A protein surface that mixes exposed hydrophobic side chains with acids and amides poses a double problem: a binder must cover the greasy groups while giving the polar ones partners to replace the water they lose. The site considered here, on 2-amino-4-hydroxy-6-hydroxymethyldihydropteridine diphosphokinase from an unclassified Prevotella, spread such a mixture over helices and loops. The binder was a nanobody of 120 residues. All structures were computer models, and every effect on binding was predicted from them rather than measured.

The target sequence was: MDIHNIILSLASNCQQQENLAEAQKRLDQVLFDLNYTEIIWTKPYKCSTSENNNHSTDDCTSPLYVNQLLYARTTLTIEELNSTLKQIEQEMGRTPQAKSHGIVPIDLDLMKYDTTRFHLNDWERPYIKTLLL

The starting nanobody was: EVQLVESGGGLVQAGGSLRLSCAASGFTFSILQITWYRQAPGKEREWVAAIRDRGSTAYADSVKGRFTISRDNSKNTVYLQMNSLKPEDTAVYYCNVVDSPSAKGFGSYWGQGTQVTVSS

Here is the predicted structure of the unmutated complex.
């Protein structure tokens, strides 16, 4: 059994600080050697793209996201870790109804596991680059 | 009701040995992994060692070669044999259970801890 170094992303667009704190509490129960980055507030992807030719705030009413990275260590496999993240998301209120209304209580993604990266397109986003240590 | 009870802590001189026990009861599913953590006053909780249901183990560098984790499935008990103890091993030791992701109530379960004090 090996110890792995990981990077997770945490995001929320509703009750953002409360939901981020609750996610951190749950992750603290299953991971070790945790190091959380500062948080950054971002606009939803739709609102931040050039496809929005009308820059009026009235055209983009989606809530802001808070974003954070977590550096941690684990003995869980990629599959076990992804299952754990999905379970936390479900327990925190990720439902089809919430998603259909654009509400994300918490979004937890495995970004890196040892040398293997995931969500490659996200690594180019400015807020990811800002949060990387 | 899932219960984890640590025992075996106490006061010991540096260089001595202790054996901690973690007795698990109330589980209706397979335990994936049992882990020992420790926490000294004013410090963050530290991962120490883990053992899987099939017997594979891992250790923190600070304890490798001095501590041995083992399990007795007939008693649902995990042991931490601590040899060559140092004052920096002084802490409250906690056992933690992680169940399978497919099990109802996936997550982690914690005991109340047992105090280990190593005098110089």
């Amino acid at each position: 059994m090996d110890i792995h170094n990981i990077i997770l992303s945490l995001a929320s667009n509703c009750q953002q600080q409360e939901n981020l704190a609750e996610a951190q509490k749950r992750l603290d129960q299953v991971l070790f050697d945790l190091n959380y980055t500062e948080i950054i507030w971002t606009k939803p992807y739709k609102c931040s793209t050039s496809e929005n030719n009308n820059h009026s705030t009235d055209d983009c009413t989606s809530p802001l996201y808070v974003n954070q990275l977590l550096y941690a260590r684990t003995t869980l496999t990629i599959e076990e870790l992804n299952s754990t993240l999905k379970q936390i998301e479900q327990e925190m209120g990720r439902t089809p109804q919430a998603k259909s209304h654009g509400i994300v209580p918490i979004d937890l993604d495995l970004m890196k596991y040892d040398t293997t990266r995931f969500h490659l397109n996200d690594w180019e986003r400015p807020y990811i680059k800002t949060l990387l240590l | 009701e899932v219960q984890l009870v640590e025992s075996g802590g106490g006061l010991v001189q540096a260089g001595g040995s202790l054996r901690l026990s973690c007795a698990a009861s109330g589980f209706t599913f397979s335990i994936l992994q049992i882990t020992w953590y420790r926490q000294a006053p004013g410090k963050e909780r530290e991962w120490v060692a883990a053992i899987r249901d099939r017997g594979s183990t891992a250790y923190a560098d600070s304890v490798k070669g001095r501590f041995t984790i083992s399990r007795d499935n007939s008693k649902n008990t995990v042991y931490l044999q601590m040899n060559s103890l140092k004052p920096e091993d002084t802490a409250v030791y906690y056992c933690n259970v992680v169940d399978s992701p497919s099990a109802k109530g996936f997550g982690s379960y914690w005991g109340q801890g047992t105090q280990v004090t190593v005098s110089s």

Numbering ran sequentially along each chain, without an antibody scheme. At the outset, the nanobody's CDR1 and CDR2 loops met target Met1, Thr75 and Glu80, while CDR3 reached target Gln29 and the helix from Glu80 to Gln87. Its framework contacted target Ile3, Asp28, Gln29 and Phe32.

The first trial combined L32A, R52E and S108A. Binder Leu32 had grazed target Glu80, and Ser108 had hydrogen-bonded to the backbone of target Gln29. Binder Arg52 had lain against target Met1, hydrogen-bonded to the Thr75 backbone and formed a salt bridge with Glu80. The variant ranked far lower than the start and could not be placed reliably on the target. Repulsion between the new glutamate and target Glu80 was a plausible contributor.

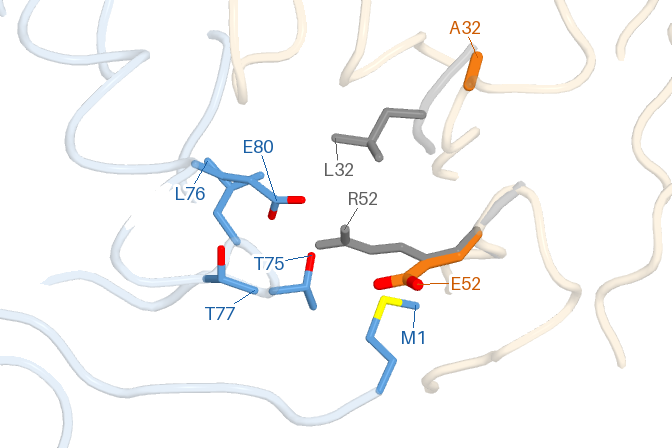
R52E and L32A are overlaid on the earlier pose near target Met1, Thr75 and Glu80, with old side chains gray, new ones orange and target residues blue. Throughout, dashed lines are the polar contacts of just the one model drawn; only those that persist from model to model count as bonds in the text.

Trial 2 made A103S, K104G, F106I and S108A. Binder Ala103 and Lys104 had lacked steady contacts, Phe106 had rested on target Thr84 and Gln87, and Ser108 had bonded to target Gln29. The modelled interface improved, and all four swaps were kept. Ile106 packed against target Glu80 and Thr84, its backbone bonding to Gln87, while Ala108 only brushed target Gln29 and Val30. The serine's hydrogen bond thus appeared dispensable here.

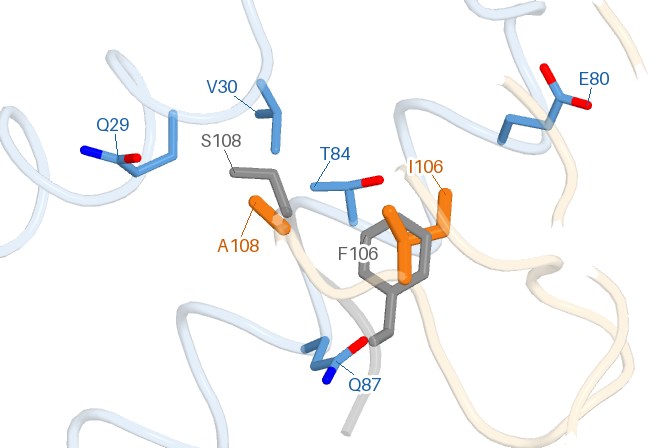
F106I and S108A are shown with target Gln29, Val30, Glu80, Thr84 and Gln87.

Trial 3 tested I34M, at a CDR1 position without steady target contact. The result was a poorer predicted binder than the best design so far. Methionine made no steady contact either, but binder Val98 gained packing on target Val30 and binder Pro101 lost it on target Glu80, suggesting an indirect shift of CDR3.

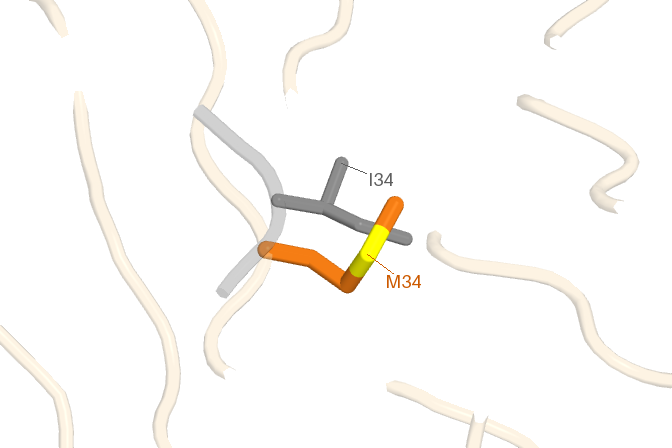
I34M is shown with no target residue close enough to draw.

Trial 4 brought together A58W, G105Q and I106T. In CDR2, Ala58 had sat against target Met1 and Ile3; in CDR3, Gly105 had skimmed target Gln87 and Ile106 had engaged the same helix. The modelled interface deteriorated sharply. Trp58 met target Ile3 and Thr75, while Thr106 packed only on target Gln87. New contacts formed elsewhere, but binder Arg45 lost its bond to target Asp28, and Arg52 its packing on target Met1. The bulky indole may have displaced the nanobody.

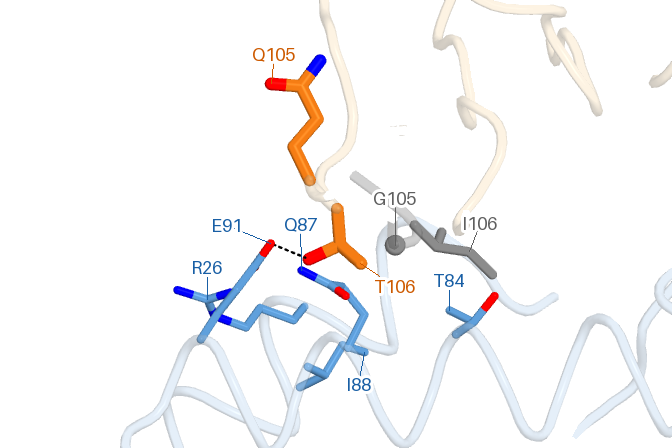
I106T and G105Q are shown near target Thr84, Gln87 and Glu91, with the old binder laid onto the new pose.

Trial 5 introduced L32D in CDR1 and I51G, S56G and T57S in CDR2. Leu32 had packed against target Glu80; Ser56 had rested on target Met1, which the other two touched lightly. This design ranked far lower, and no dependable binding geometry emerged. An acid beside target Glu80 and two loop-loosening glycines were both possible causes.

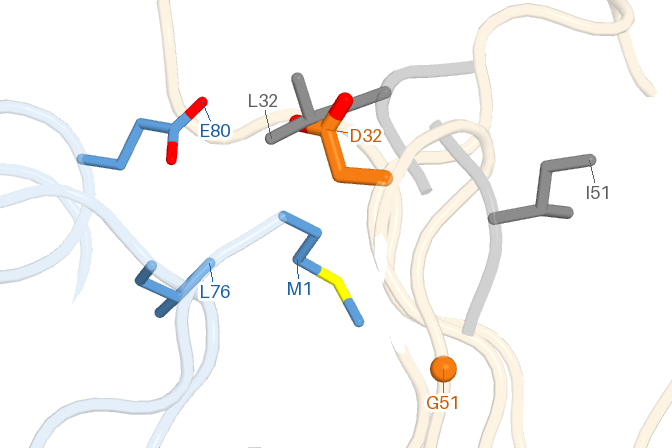
L32D and I51G are shown with target Met1, Leu76 and Glu80.

In trial 6, R52E accompanied G107A and A108R. Arg52 had bridged to target Glu80, Gly107 had had no steady partner, and Ala108 had grazed target Gln29 and Val30. The variant was a much poorer predicted binder, with no settled position on the target. Charge reversal opposite target Glu80 was again suspect, though crowding by the new arginine could have contributed.

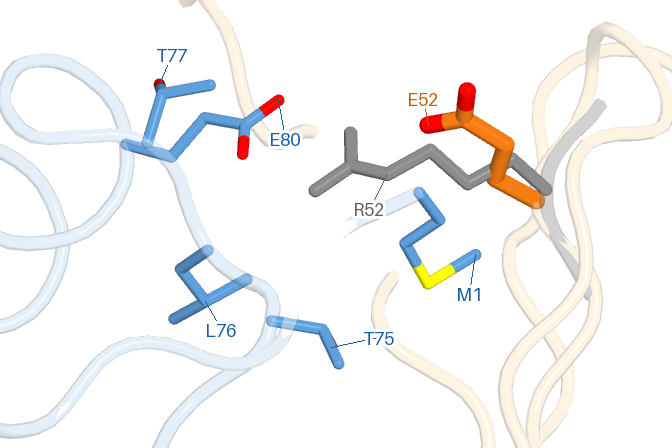
R52E is overlaid on the earlier pose beside target Met1, Thr75 and Glu80.

Trial 7 made the single CDR3 swap V98L, where valine had just reached target Leu76. The design ranked higher and became the best so far. Leucine lightly touched target Gln29, Val30 and Leu76, although binder Pro101 lost its packing on target Glu80. The longer side chain probably filled this partly hydrophobic space better.

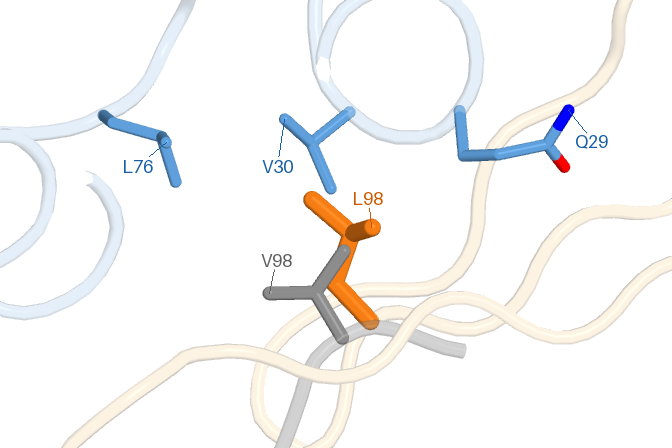
V98L is shown with target Gln29, Val30 and Leu76.

Trial 8 altered CDR3 with S103Y, G104D and I106F. Ser103 had lacked a steady partner, Gly104 had brushed target Ser83, and Ile106 had packed on target Glu80 with a backbone bond to Thr84. The modelled interface deteriorated greatly. Tyr103 grazed target Gln87 and Gln90, the Asp104 backbone bonded to target Gln87, and Phe106 covered target Glu80, Ser83 and Thr84 but lacked the earlier backbone bond. These contacts did not readily explain so large a decline.

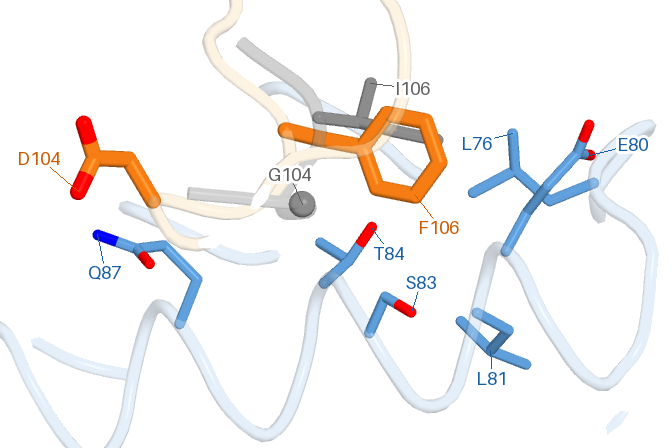
I106F and G104D are shown with target Glu80, Ser83, Thr84 and Gln87.

Trial 9 comprised Q33L, A50P, R52K and G104D. Binder Gln33 had hydrogen-bonded to target Thr75, Ala50 and Arg52 had flanked target Met1, and Gly104 had skimmed target Ser83. The variant ranked far lower and found no reliable pose. Leucine could not supply the amide's hydrogen bond, proline may have distorted the strand, and lysine perhaps mimicked arginine's flat guanidinium group poorly.

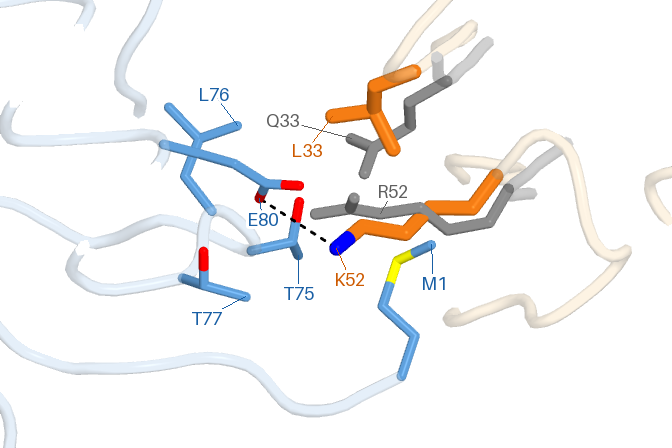
R52K and Q33L are shown with target Met1, Thr75 and Glu80.

Trial 10 applied Q33N, R52N and I106Y to residues that had, respectively, bonded to target Thr75, paired with Glu80 and contacted Glu80 and Thr84. A far poorer predicted binder resulted, with its placement uncertain. The shorter asparagines may have fallen short of their partners, and the salt bridge was no longer possible.

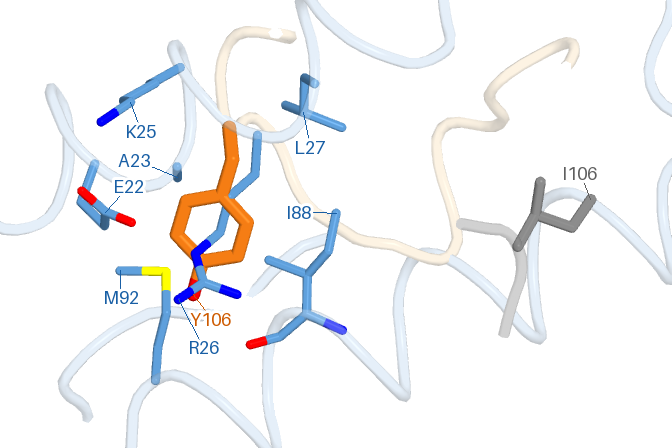
I106Y is overlaid on the earlier pose, with target Arg26, Leu27, Ile88 and Met92 among the residues drawn.

Trial 11 enlarged three side chains through S56W, T57Y and G105L. Ser56 and, more faintly, Thr57 had touched target Met1, while Gly105 had skirted target Ser83, Thr84 and Gln87. The design ranked far lower. The aromatic rings gained no new partners, and Leu105 packed on target Gln87. The contacts offered no clear cause, though CDR3 may have needed glycine's backbone freedom.

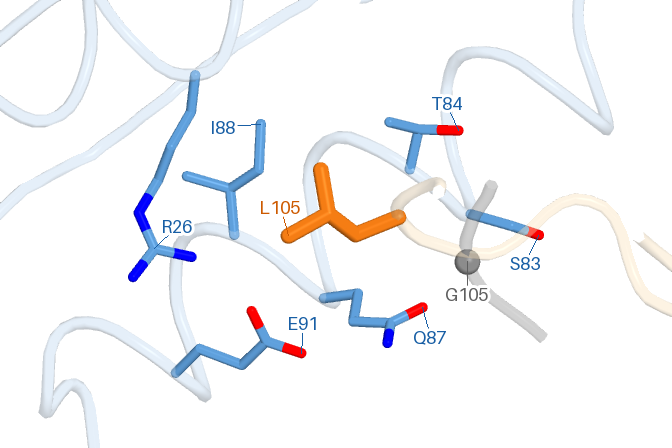
G105L is shown with target Ser83, Thr84, Gln87 and Glu91.

Trial 12 made R54D in CDR2 and P101T and G107R in CDR3, none of these positions then having a steady target contact. The modelled interface improved, and the three swaps were carried forward. Thr101 hydrogen-bonded to target Gln87 and Arg107 formed a salt bridge with target Glu91, while Asp54 remained unengaged. The new polar pairs presumably outweighed the lost packing of binder Ile106 on target Glu80.

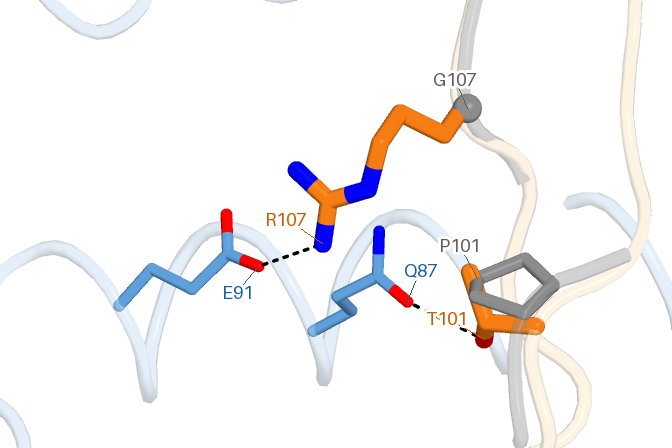
G107R and P101T are shown with target Gln87 and Glu91.

Trial 13 tested S30R, at a CDR1 serine with no lasting target contact. The ranking was essentially unchanged, and the swap was not kept. Arginine found no partner either, suggesting that positive charge alone added little.

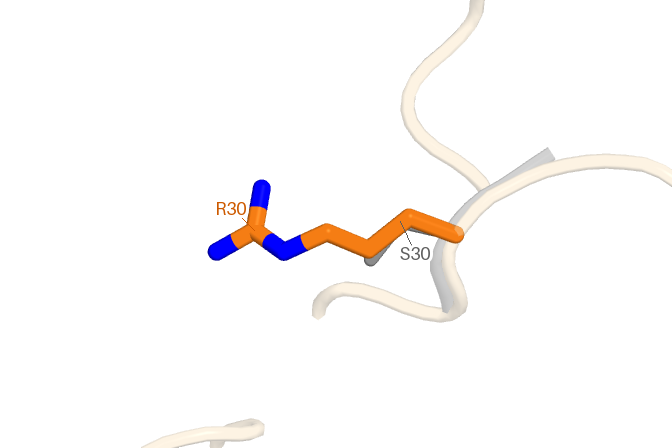
S30R is shown with no target residue near enough to include.

Trial 14 combined D99T, S100P and I106V in CDR3. Only Ile106 had steadily engaged the target, by now packing on its Leu76 and Thr84 and making backbone bonds to Thr84 and Gln87. The variant was a better predicted binder and became the best design so far. Val106 kept both bonds and packed on target Val30 and Leu76, while binder Leu98 lost packing on Val30. Binder Gln33 and Thr101 gained packing on target Met1 and Gln87, respectively. Valine may have fitted more snugly, or proline may have stiffened the loop.

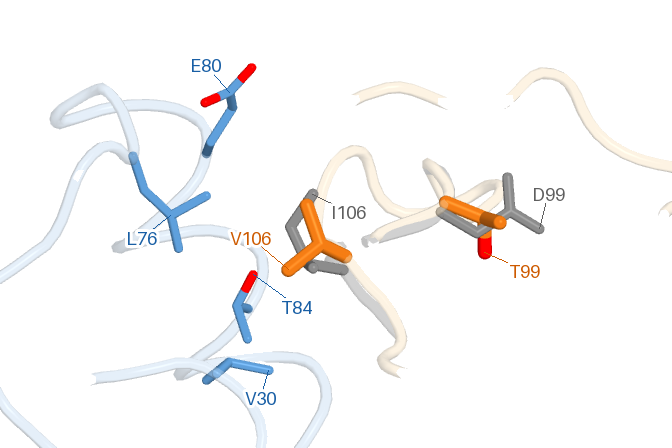
I106V and D99T are shown with target Val30, Leu76, Glu80 and Thr84.

Trial 15 introduced R52K, S56I and G105T. Arg52 had held target Met1, Thr75 and Glu80, Ser56 had lain on target Met1, and Gly105 had skimmed the target helix around Thr84. The design ranked far lower, with no trustworthy pose. Retaining the charge at position 52 was perhaps insufficient, although either branched replacement could also have interfered.

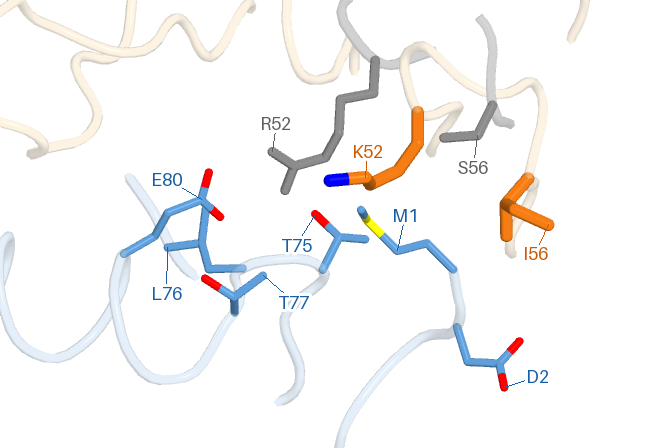
R52K and S56I are shown with target Met1, Asp2, Thr75 and Glu80.

Trial 16 made R52D, Y59V and N96D. Arg52 had held the same partners, while Tyr59 in CDR2 and Asn96 in CDR3 had grazed target Ile3 and Gln29, respectively. This was a much poorer predicted binder, and its orientation was unresolved. A short acid facing target Glu80 probably replaced attraction with repulsion.

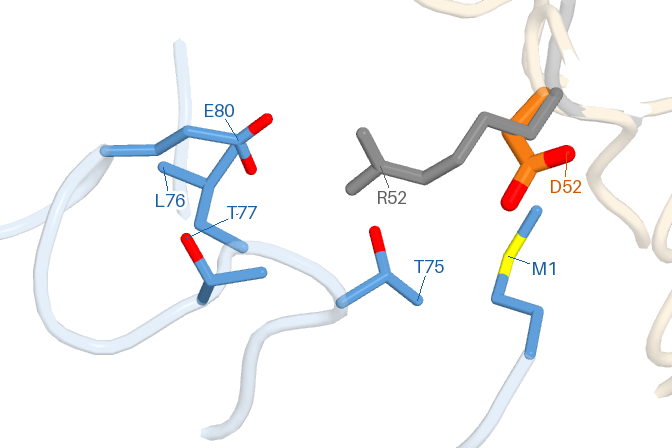
R52D is overlaid on the earlier pose near target Met1, Thr75 and Glu80.

The best design overall came from trial 14 and carried R54D, V98L, D99T, S100P, P101T, A103S, K104G, F106V, G107R and S108A. It ranked far higher than the start, and its interface was modelled with confidence.

Its sequence was: EVQLVESGGGLVQAGGSLRLSCAASGFTFSILQITWYRQAPGKEREWVAAIRDDGSTAYADSVKGRFTISRDNSKNTVYLQMNSLKPEDTAVYYCNVLTPTSSGGVRAYWGQGTQVTVSS

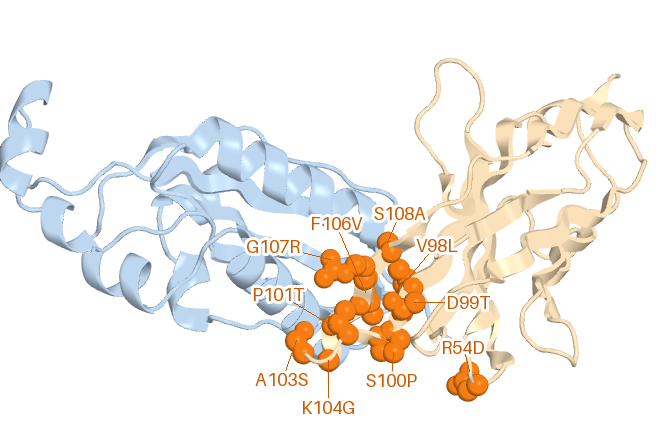
The final complex is shown with the target pale blue, the binder pale orange and side chains differing from the start as orange spheres.

The predictions favored a binder that surrounded target Met1 with small side chains at positions 50, 56 and 58, offered Gln33 to target Thr75, and used Arg52 to engage both of those residues and target Glu80. Every variant lacking Arg52 lost a reliable pose, although that residue was never swapped alone. Framework Arg45, Trp47 and Trp110, never varied, held the target's Asp28 backbone, its Ile3 and Phe32, and its Gln29, respectively.

In CDR3, the predictions favored aliphatic side chains at 98 and 106 near target Val30 and Leu76, small hydrogen-bonding residues at 101 and 103 for target Gln87, and arginine at 107 for target Glu91; of these, only Leu98 was tested in isolation. They disfavored methionine at binder position 34 and, on the evidence of combined swaps, acids facing target Glu80, bulky groups around target Met1, and replacement of the binder's glycines at 104 and 105.